# Shaping a minibinder against a Halapricum acetyltransferase

The starting design is a 63-residue minibinder that meets its target, a GNAT-family acetyltransferase from Halapricum (possibly a single domain), with both its strands and its helix.

Target sequence: MTVREIRADDRDRLREIQQAVLSDPSPSVLAAALDGPLFGLVAEDSGAVVGYLLAVIGETRTYVPELAVAADTQRRGHGSALLAAAIDRLCERSVRTVRLTTRADDPAARAFYEQQGFESVERIPDHYDDADGVVYERRIDG

Starting design: GKILEEFTVDIYSVVIEESEDGKNKEYYLKSKPKNPEDGGISSSLKLTEKEAKKMIKILKFLL

In silico complex, binder last:
Amino acid sequence: MTVREIRADDRDRLREIQQAVLSDPSPSVLAAALDGPLFGLVAEDSGAVVGYLLAVIGETRTYVPELAVAADTQRRGHGSALLAAAIDRLCERSVRTVRLTTRADDPAARAFYEQQGFESVERIPDHYDDADGVVYERRIDG
Amino acid sequence: GKILEEFTVDIYSVVIEESEDGKNKEYYLKSKPKNPEDGGISSSLKLTEKEAKKMIKILKFLL
Repeated sequence: MTVREIRADDRDRLREIQQAVLSDPSPSVLAAALDGPLFGLVAEDSGAVVGYLLAVIGETRTYVPELAVAADTQRRGHGSALLAAAIDRLCERSVRTVRLTTRADDPAARAFYEQQGFESVERIPDHYDDADGVVYERRIDG
Repeated sequence: GKILEEFTVDIYSVVIEESEDGKNKEYYLKSKPKNPEDGGISSSLKLTEKEAKKMIKILKFLL
């Protein structure tokens, strides 16, 4: 299992994962990581791309709009590897805060982020079409 | 198109433009590298209205 920066050649595979896994995908945000200024990481397992993470990086704060792992490879540590690699890169950039939003009705996702050192800081009513959102933050010592 | 609104944080801008016929809004994520000598290029990517609103919220968090 390896984690690397996103490449333009990943486009078709990442779109496949995005559409299969995320309930609220943002195709243009993924395109911005493939062709433009957004930061992206991919996870590879046995030579196959199996997941990705996108980030919008400011000087001290970062937002992660998408983190997705292919359904047939979930629970193999790819999500935590992606997030750990992102945090390491953000520490190098003097980023102090990472924020994301997930569904309030997804206990597995919430447990995952809490295990990764994130704390819930806000609940947003009706953030998704059919659910509240919960905002998670992690502080990074820099 | 005519620029109606622009919101910029760091290298990122969300730009709202009037369409050529003046009847619609178009939304873009634009970027310019901090230092062109480091090999970055400017980009412009069309967004849906929903994506533009999401990106503006993200950029406000970065401030």

Every structure and binding outcome here is computed, not measured. Residues belong to the binder unless labelled as the target's.

On the strands, Y12 lies against target P37, L38 and V56 and hydrogen-bonds to the backbone of target I57. Along the helix, K50, E51 and K54 make polar contacts with target D24, S28 and S26, respectively, while I58, F61 and L62 cover the region around target V56 and Y63. Each mutant is built on and compared with the incumbent, the best design so far.

## K54->Q

Should K54->Q go into the affinity-maturation round?

Result: Optional; predicted binding seems unaffected. Glutamine keeps the helix's hydrogen bond to target S26, suggesting that a neutral polar group can serve here. The incumbent stays.

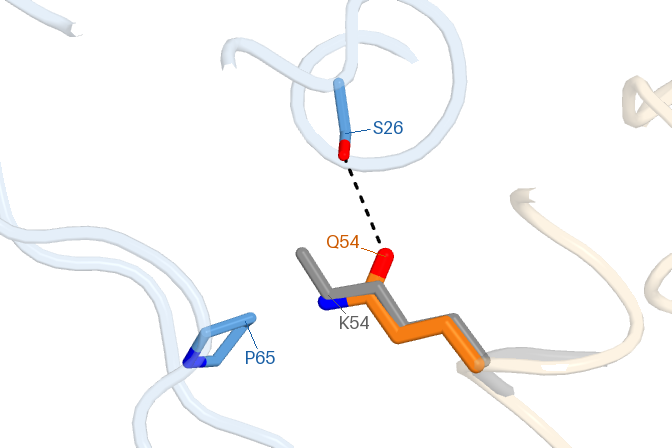
K54->Q near target S26 and P65, with the old side chain gray, the new one orange and target residues blue. These views use one predicted model apiece and draw its polar contacts as dashes; some don't hold up in repeat predictions, and the text doesn't count them.

## K46->A and I58->V

Judge the mutant with K46->A and I58->V: does predicted binding drop?

Result: Yes, sharply, and the pair is discarded. Previously, the backbone of loop residue K46 bonded to target S28, and I58 rested against target V56 and Y63. The mutant cannot be placed reliably, so its contacts offer no explanation, and neither replacement can be singled out.

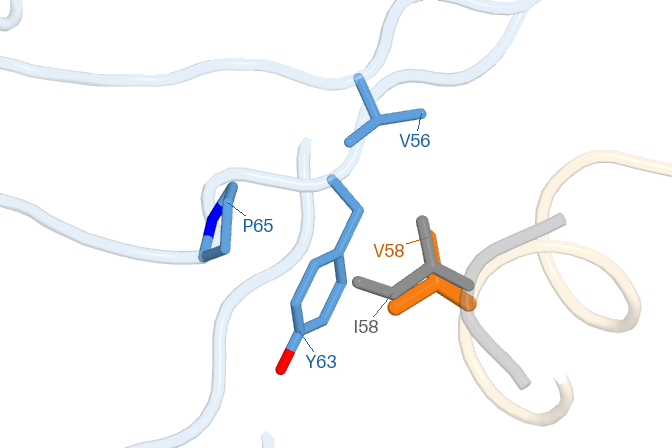
I58->V near target V56, Y63 and P65.

## L47->E and F61->Q

Would ordering L47->E with F61->Q give me a better binder than I have now?

Result: Yes, a better predicted binder, and both replacements carry forward. Loop position 47 goes from grazing target S28 to making no lasting contact. F61 spanned target R61, T62, Y63 and R99, whereas glutamine keeps only Y63. Elsewhere, D10 gains contact with target G58 and E59, while K50 and E51 lose polar bonds. The credit cannot be divided between the replacements.

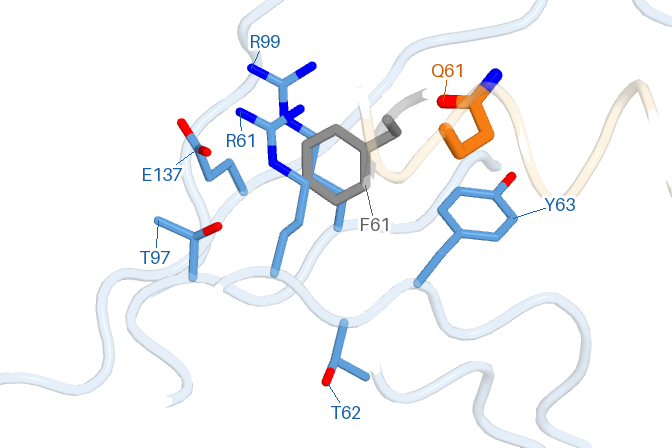
F61->Q near target R61, T62, Y63 and R99.

## K34->E and E51->K

Does K34->E with E51->K improve predicted binding?

Result: No, it makes binding much worse, and the incumbent stays. Loop residue E34 forms a salt bridge with target R93, which lysine only brushed, but K51 nearly leaves target S28. The binder shifts, and K54 loses its salt bridge to target D24. Either charge reversal could be responsible.

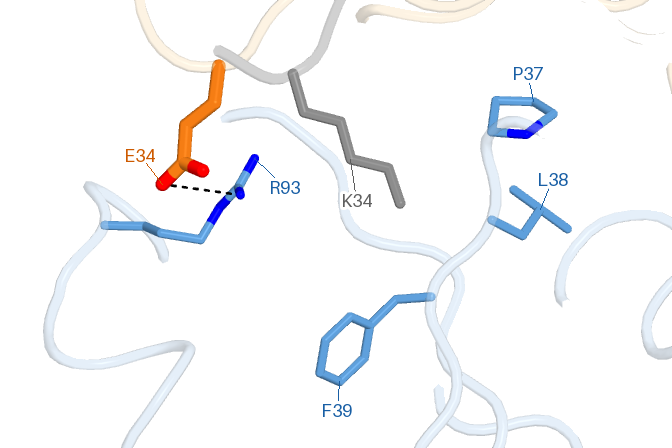
K34->E near target P37, L38, F39 and R93.

## L62->F

Is the L62->F mutant predicted to bind less or more avidly than the incumbent?

Result: About equally avidly, so leucine stays. Near the helix end, leucine touches target V56, G58, R61 and T62, while phenylalanine reaches target Y63 and V135 instead. One nonpolar contact patch apparently substitutes for another.

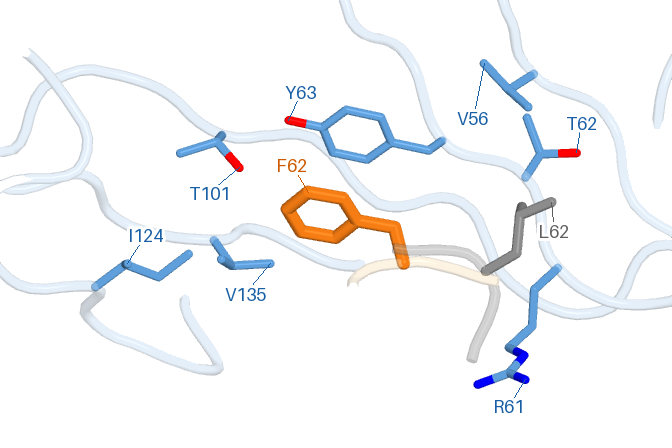
L62->F near target V56, R61, T62, Y63 and V135.

## E51->D

Determine whether E51->D retains, exceeds or falls short of the incumbent's predicted binding.

Result: It retains it, and is not adopted. Aspartate keeps the contact with target S28 and adds a hydrogen bond to it, so a shorter acid seems adequate at this helix position.

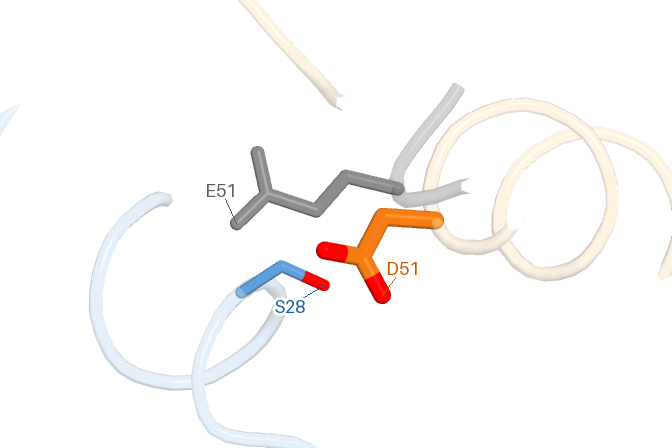
E51->D beside target S28.

## D10->N

Should D10->N go into the affinity-maturation round?

Result: Optional; modelled binding barely changes, and D10 stays. This loop aspartate bonds to the backbone of target E59 but sits near its negative charge. Asparagine removes both the repulsion and the bond, keeping only target G58, and the effects may cancel.

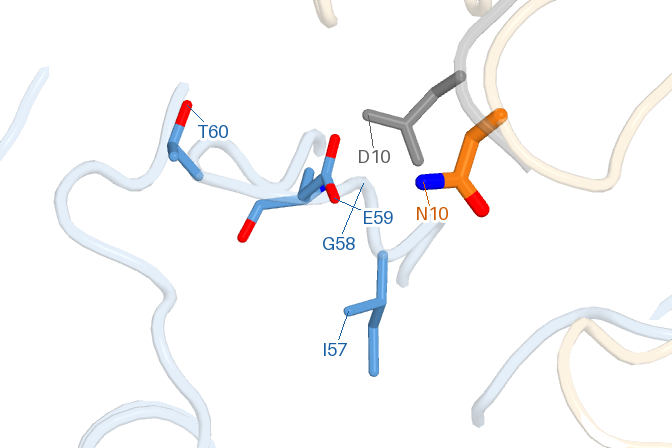
D10->N near target I57, G58, E59 and T60.

## S42->K

Judge the S42->K mutant: does predicted binding drop?

Result: No, it climbs, making this the incumbent. Serine on the fourth strand made no lasting contact, but lysine reaches target P37, probably because its long hydrocarbon stem can lie against the proline ring. L29 also gains target L38, and K34 forms a salt bridge with target E59, although some other strand contacts disappear.

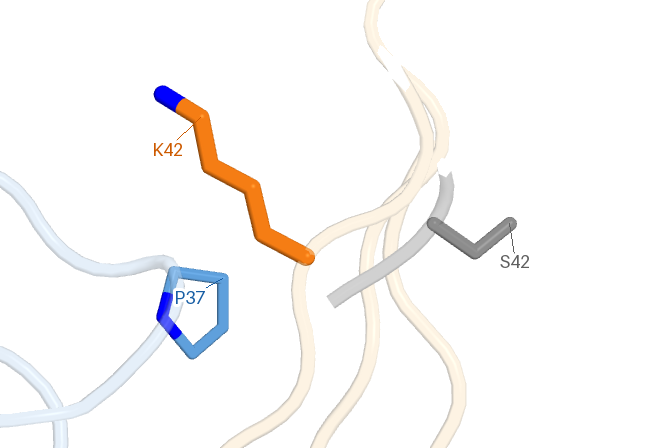
S42->K beside target P37.

## L29->Y

Would ordering L29->Y give me a better binder than I have now?

Result: No, a far worse one by prediction, so L29 stays. From the third strand, leucine nestles against target P37 and L38. Tyrosine instead hydrogen-bonds to target S28, and K34 and K42 lose their contacts. The larger, polar-tipped ring probably fits this nonpolar patch poorly.

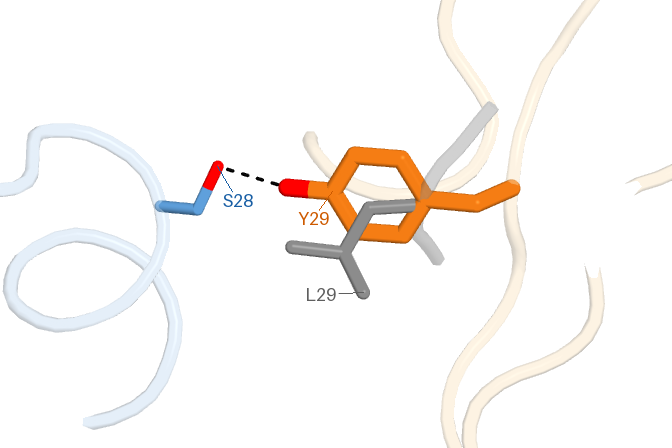
L29->Y near target S28, with the old binder laid onto the new pose.

## K46->L

Does K46->L improve predicted binding?

Result: Yes, and it joins the incumbent. The loop lysine had no stable contact, and leucine only skims target S28. The benefit may be indirect: the E47 backbone now bonds to target S28, E51 bonds to target S26, and K42 reaches target G36.

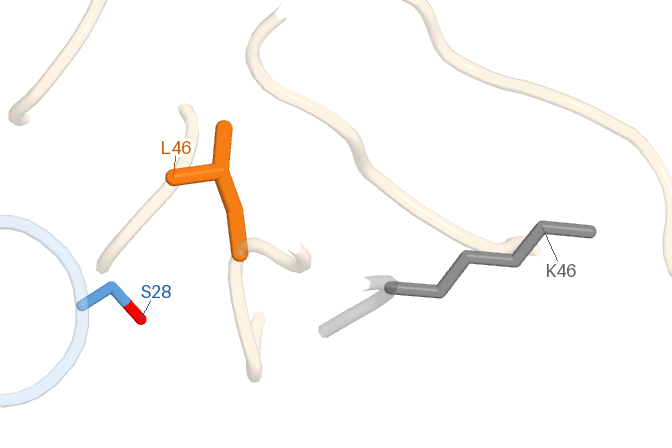
K46->L near target S28, with the old binder laid onto the new pose.

## I58->Y

Is the I58->Y mutant predicted to bind less or more avidly than the incumbent?

Result: About as avidly, so isoleucine stays. Tyrosine keeps target Y63 and P65 and trades target V56 for V29. The ring seems to fit, though E51 loses its hydrogen bonds to target S28.

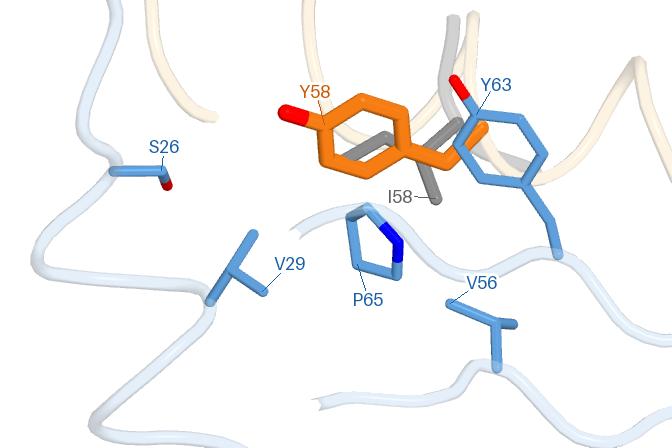
I58->Y near target V29, V56, Y63 and P65.

## Q61->I

Determine whether Q61->I retains, exceeds or falls short of the incumbent's predicted binding.

Result: It falls short and is dropped. Isoleucine keeps target Y63 and adds target R99, but the backbone hydrogen bond to target R61 disappears. M55, I58 and L62 each lose nonpolar contact, suggesting that the branched side chain unsettles how the helix sits.

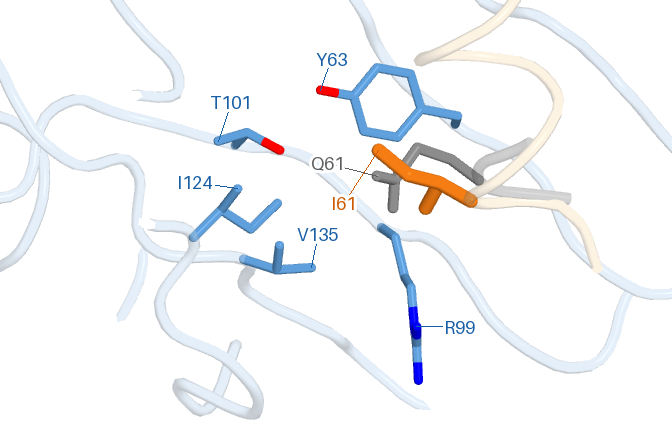
Q61->I near target Y63, R99, I124 and V135.

## Y12->V

Should Y12->V go into the affinity-maturation round?

Result: No; it is predicted to undermine binding severely. From the second strand, tyrosine contacts target L38, V56 and I57 and bonds to the I57 backbone. Valine, short and lacking a hydroxyl, keeps none of this, and L62 also loses target V56 and G58. Y12 appears to be an anchor, and it stays.

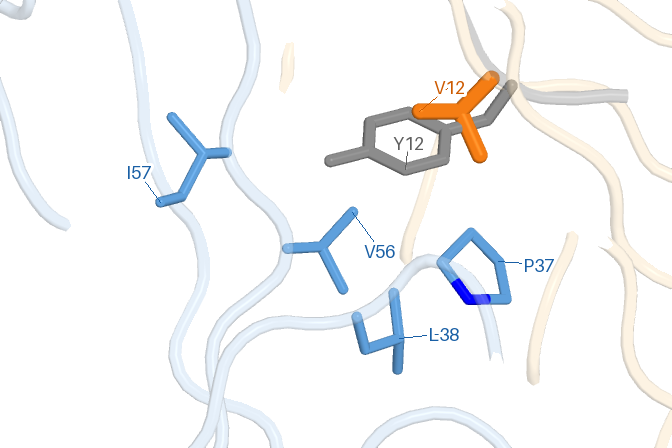
Y12->V near target P37, L38, V56 and I57.

## K2->E

Judge the K2->E mutant: does predicted binding drop?

Result: No, it holds steady, and the incumbent stays. Neither side chain at this N-terminal position engages the target, which probably explains why reversing the charge matters little.

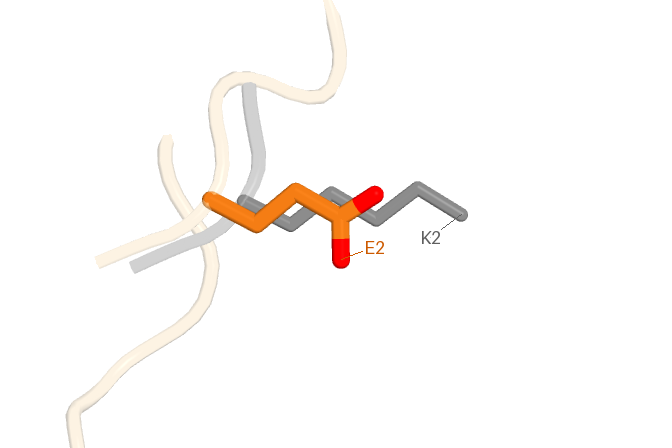
K2->E, with no target residue close enough to draw.

## L45->R

Would ordering L45->R give me a better binder than I have now?

Result: No, an equivalent predicted binder, so L45 stays. Both side chains merely graze target S28 from the fourth strand, leaving the new charge without an evident partner.

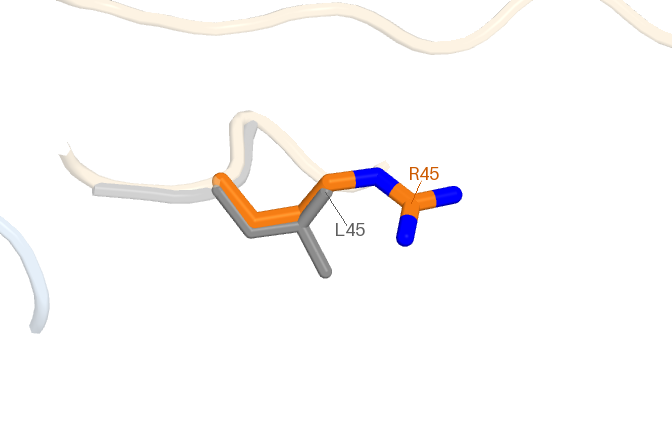
L45->R, with no target residue near enough to show.

## K34->E and E47->I

Does K34->E with E47->I improve predicted binding?

Result: No, it makes binding worse, and both are discarded. Position 34 swaps its salt bridge from target E59 to target R93, while position 47 loses its backbone bond to target S28. L29 and K42 also lose contact with target L38 and P37, respectively. Both losing mutants with K34->E carry another replacement, so its own cost remains uncertain.

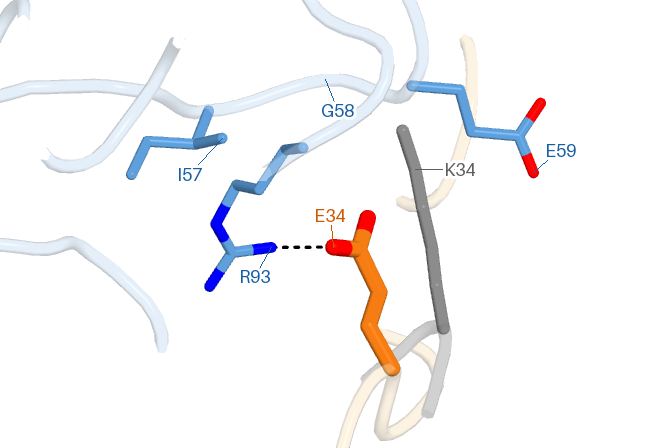
K34->E near target E59 and R93, with the old binder laid onto the new pose.

## K42->Y

Is the K42->Y mutant predicted to bind less or more avidly than the incumbent?

Result: Equally avidly, or nearly so, and lysine stays. Tyrosine gives up target G36 but still covers target P37, suggesting that positive charge is dispensable here.

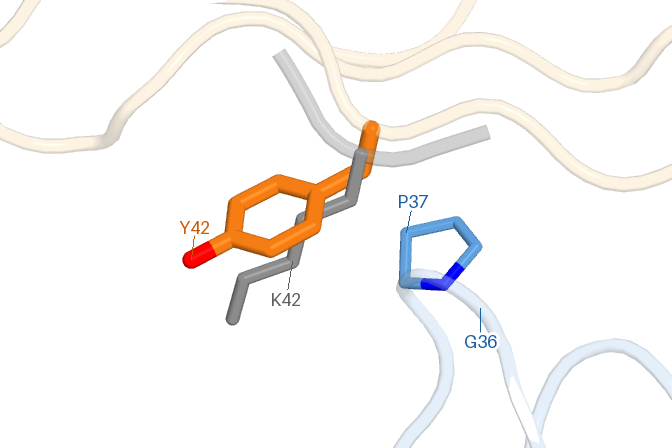
K42->Y beside target G36 and P37.

## K42->R

Determine whether K42->R retains, exceeds or falls short of the incumbent's predicted binding.

Result: It retains it, leaving the incumbent unchanged. Arginine keeps target P37 and hydrogen-bonds to the backbone of target G36. Reaching the proline seems to be what lysine, tyrosine and arginine share, and what serine lacked.

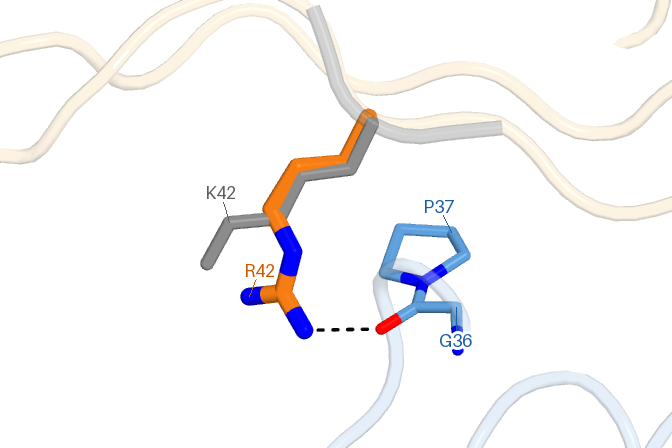
K42->R beside target G36 and P37.

## The final design

The best design carries L47->E, F61->Q, S42->K and K46->L. It is predicted to bind far better than the start, with a confidently modelled interface.

Final sequence: GKILEEFTVDIYSVVIEESEDGKNKEYYLKSKPKNPEDGGIKSSLLETEKEAKKMIKILKQLL

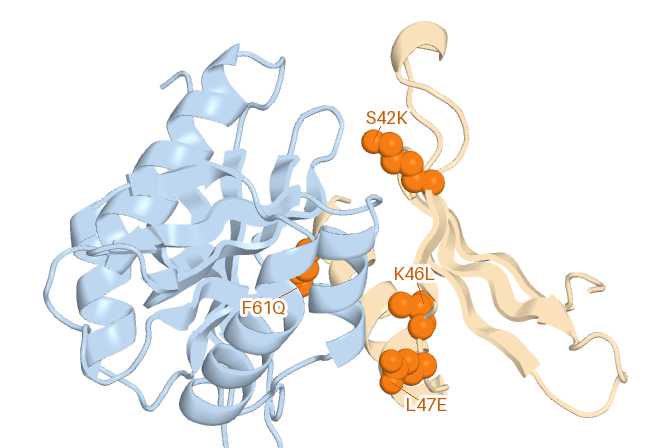
The final complex, with the target pale blue, the binder pale orange and side chains that differ from the start as orange spheres.

## What this target wants

The predictions favor close coverage of the patch around target P37, L38 and V56: tyrosine at 12 for reach and hydrogen bonding, leucine at 29, and a long side chain at 42. Nearby, K34 pairs with target E59.

Along the helix, they favor polar residues facing target D24, S26 and S28, with either acid tolerated at 51 and lysine or glutamine at 54. Leucine beats lysine in the adjoining loop at 46. Positions 58 and 62 accept aliphatic or aromatic bulk around target V56 and Y63, while 61 prefers glutamine to isoleucine.

The clearest things to avoid are valine at 12 and tyrosine at 29. The predictions also disfavor K46->A with I58->V, and K34->E with either E51->K or E47->I, though these are tested only as pairs.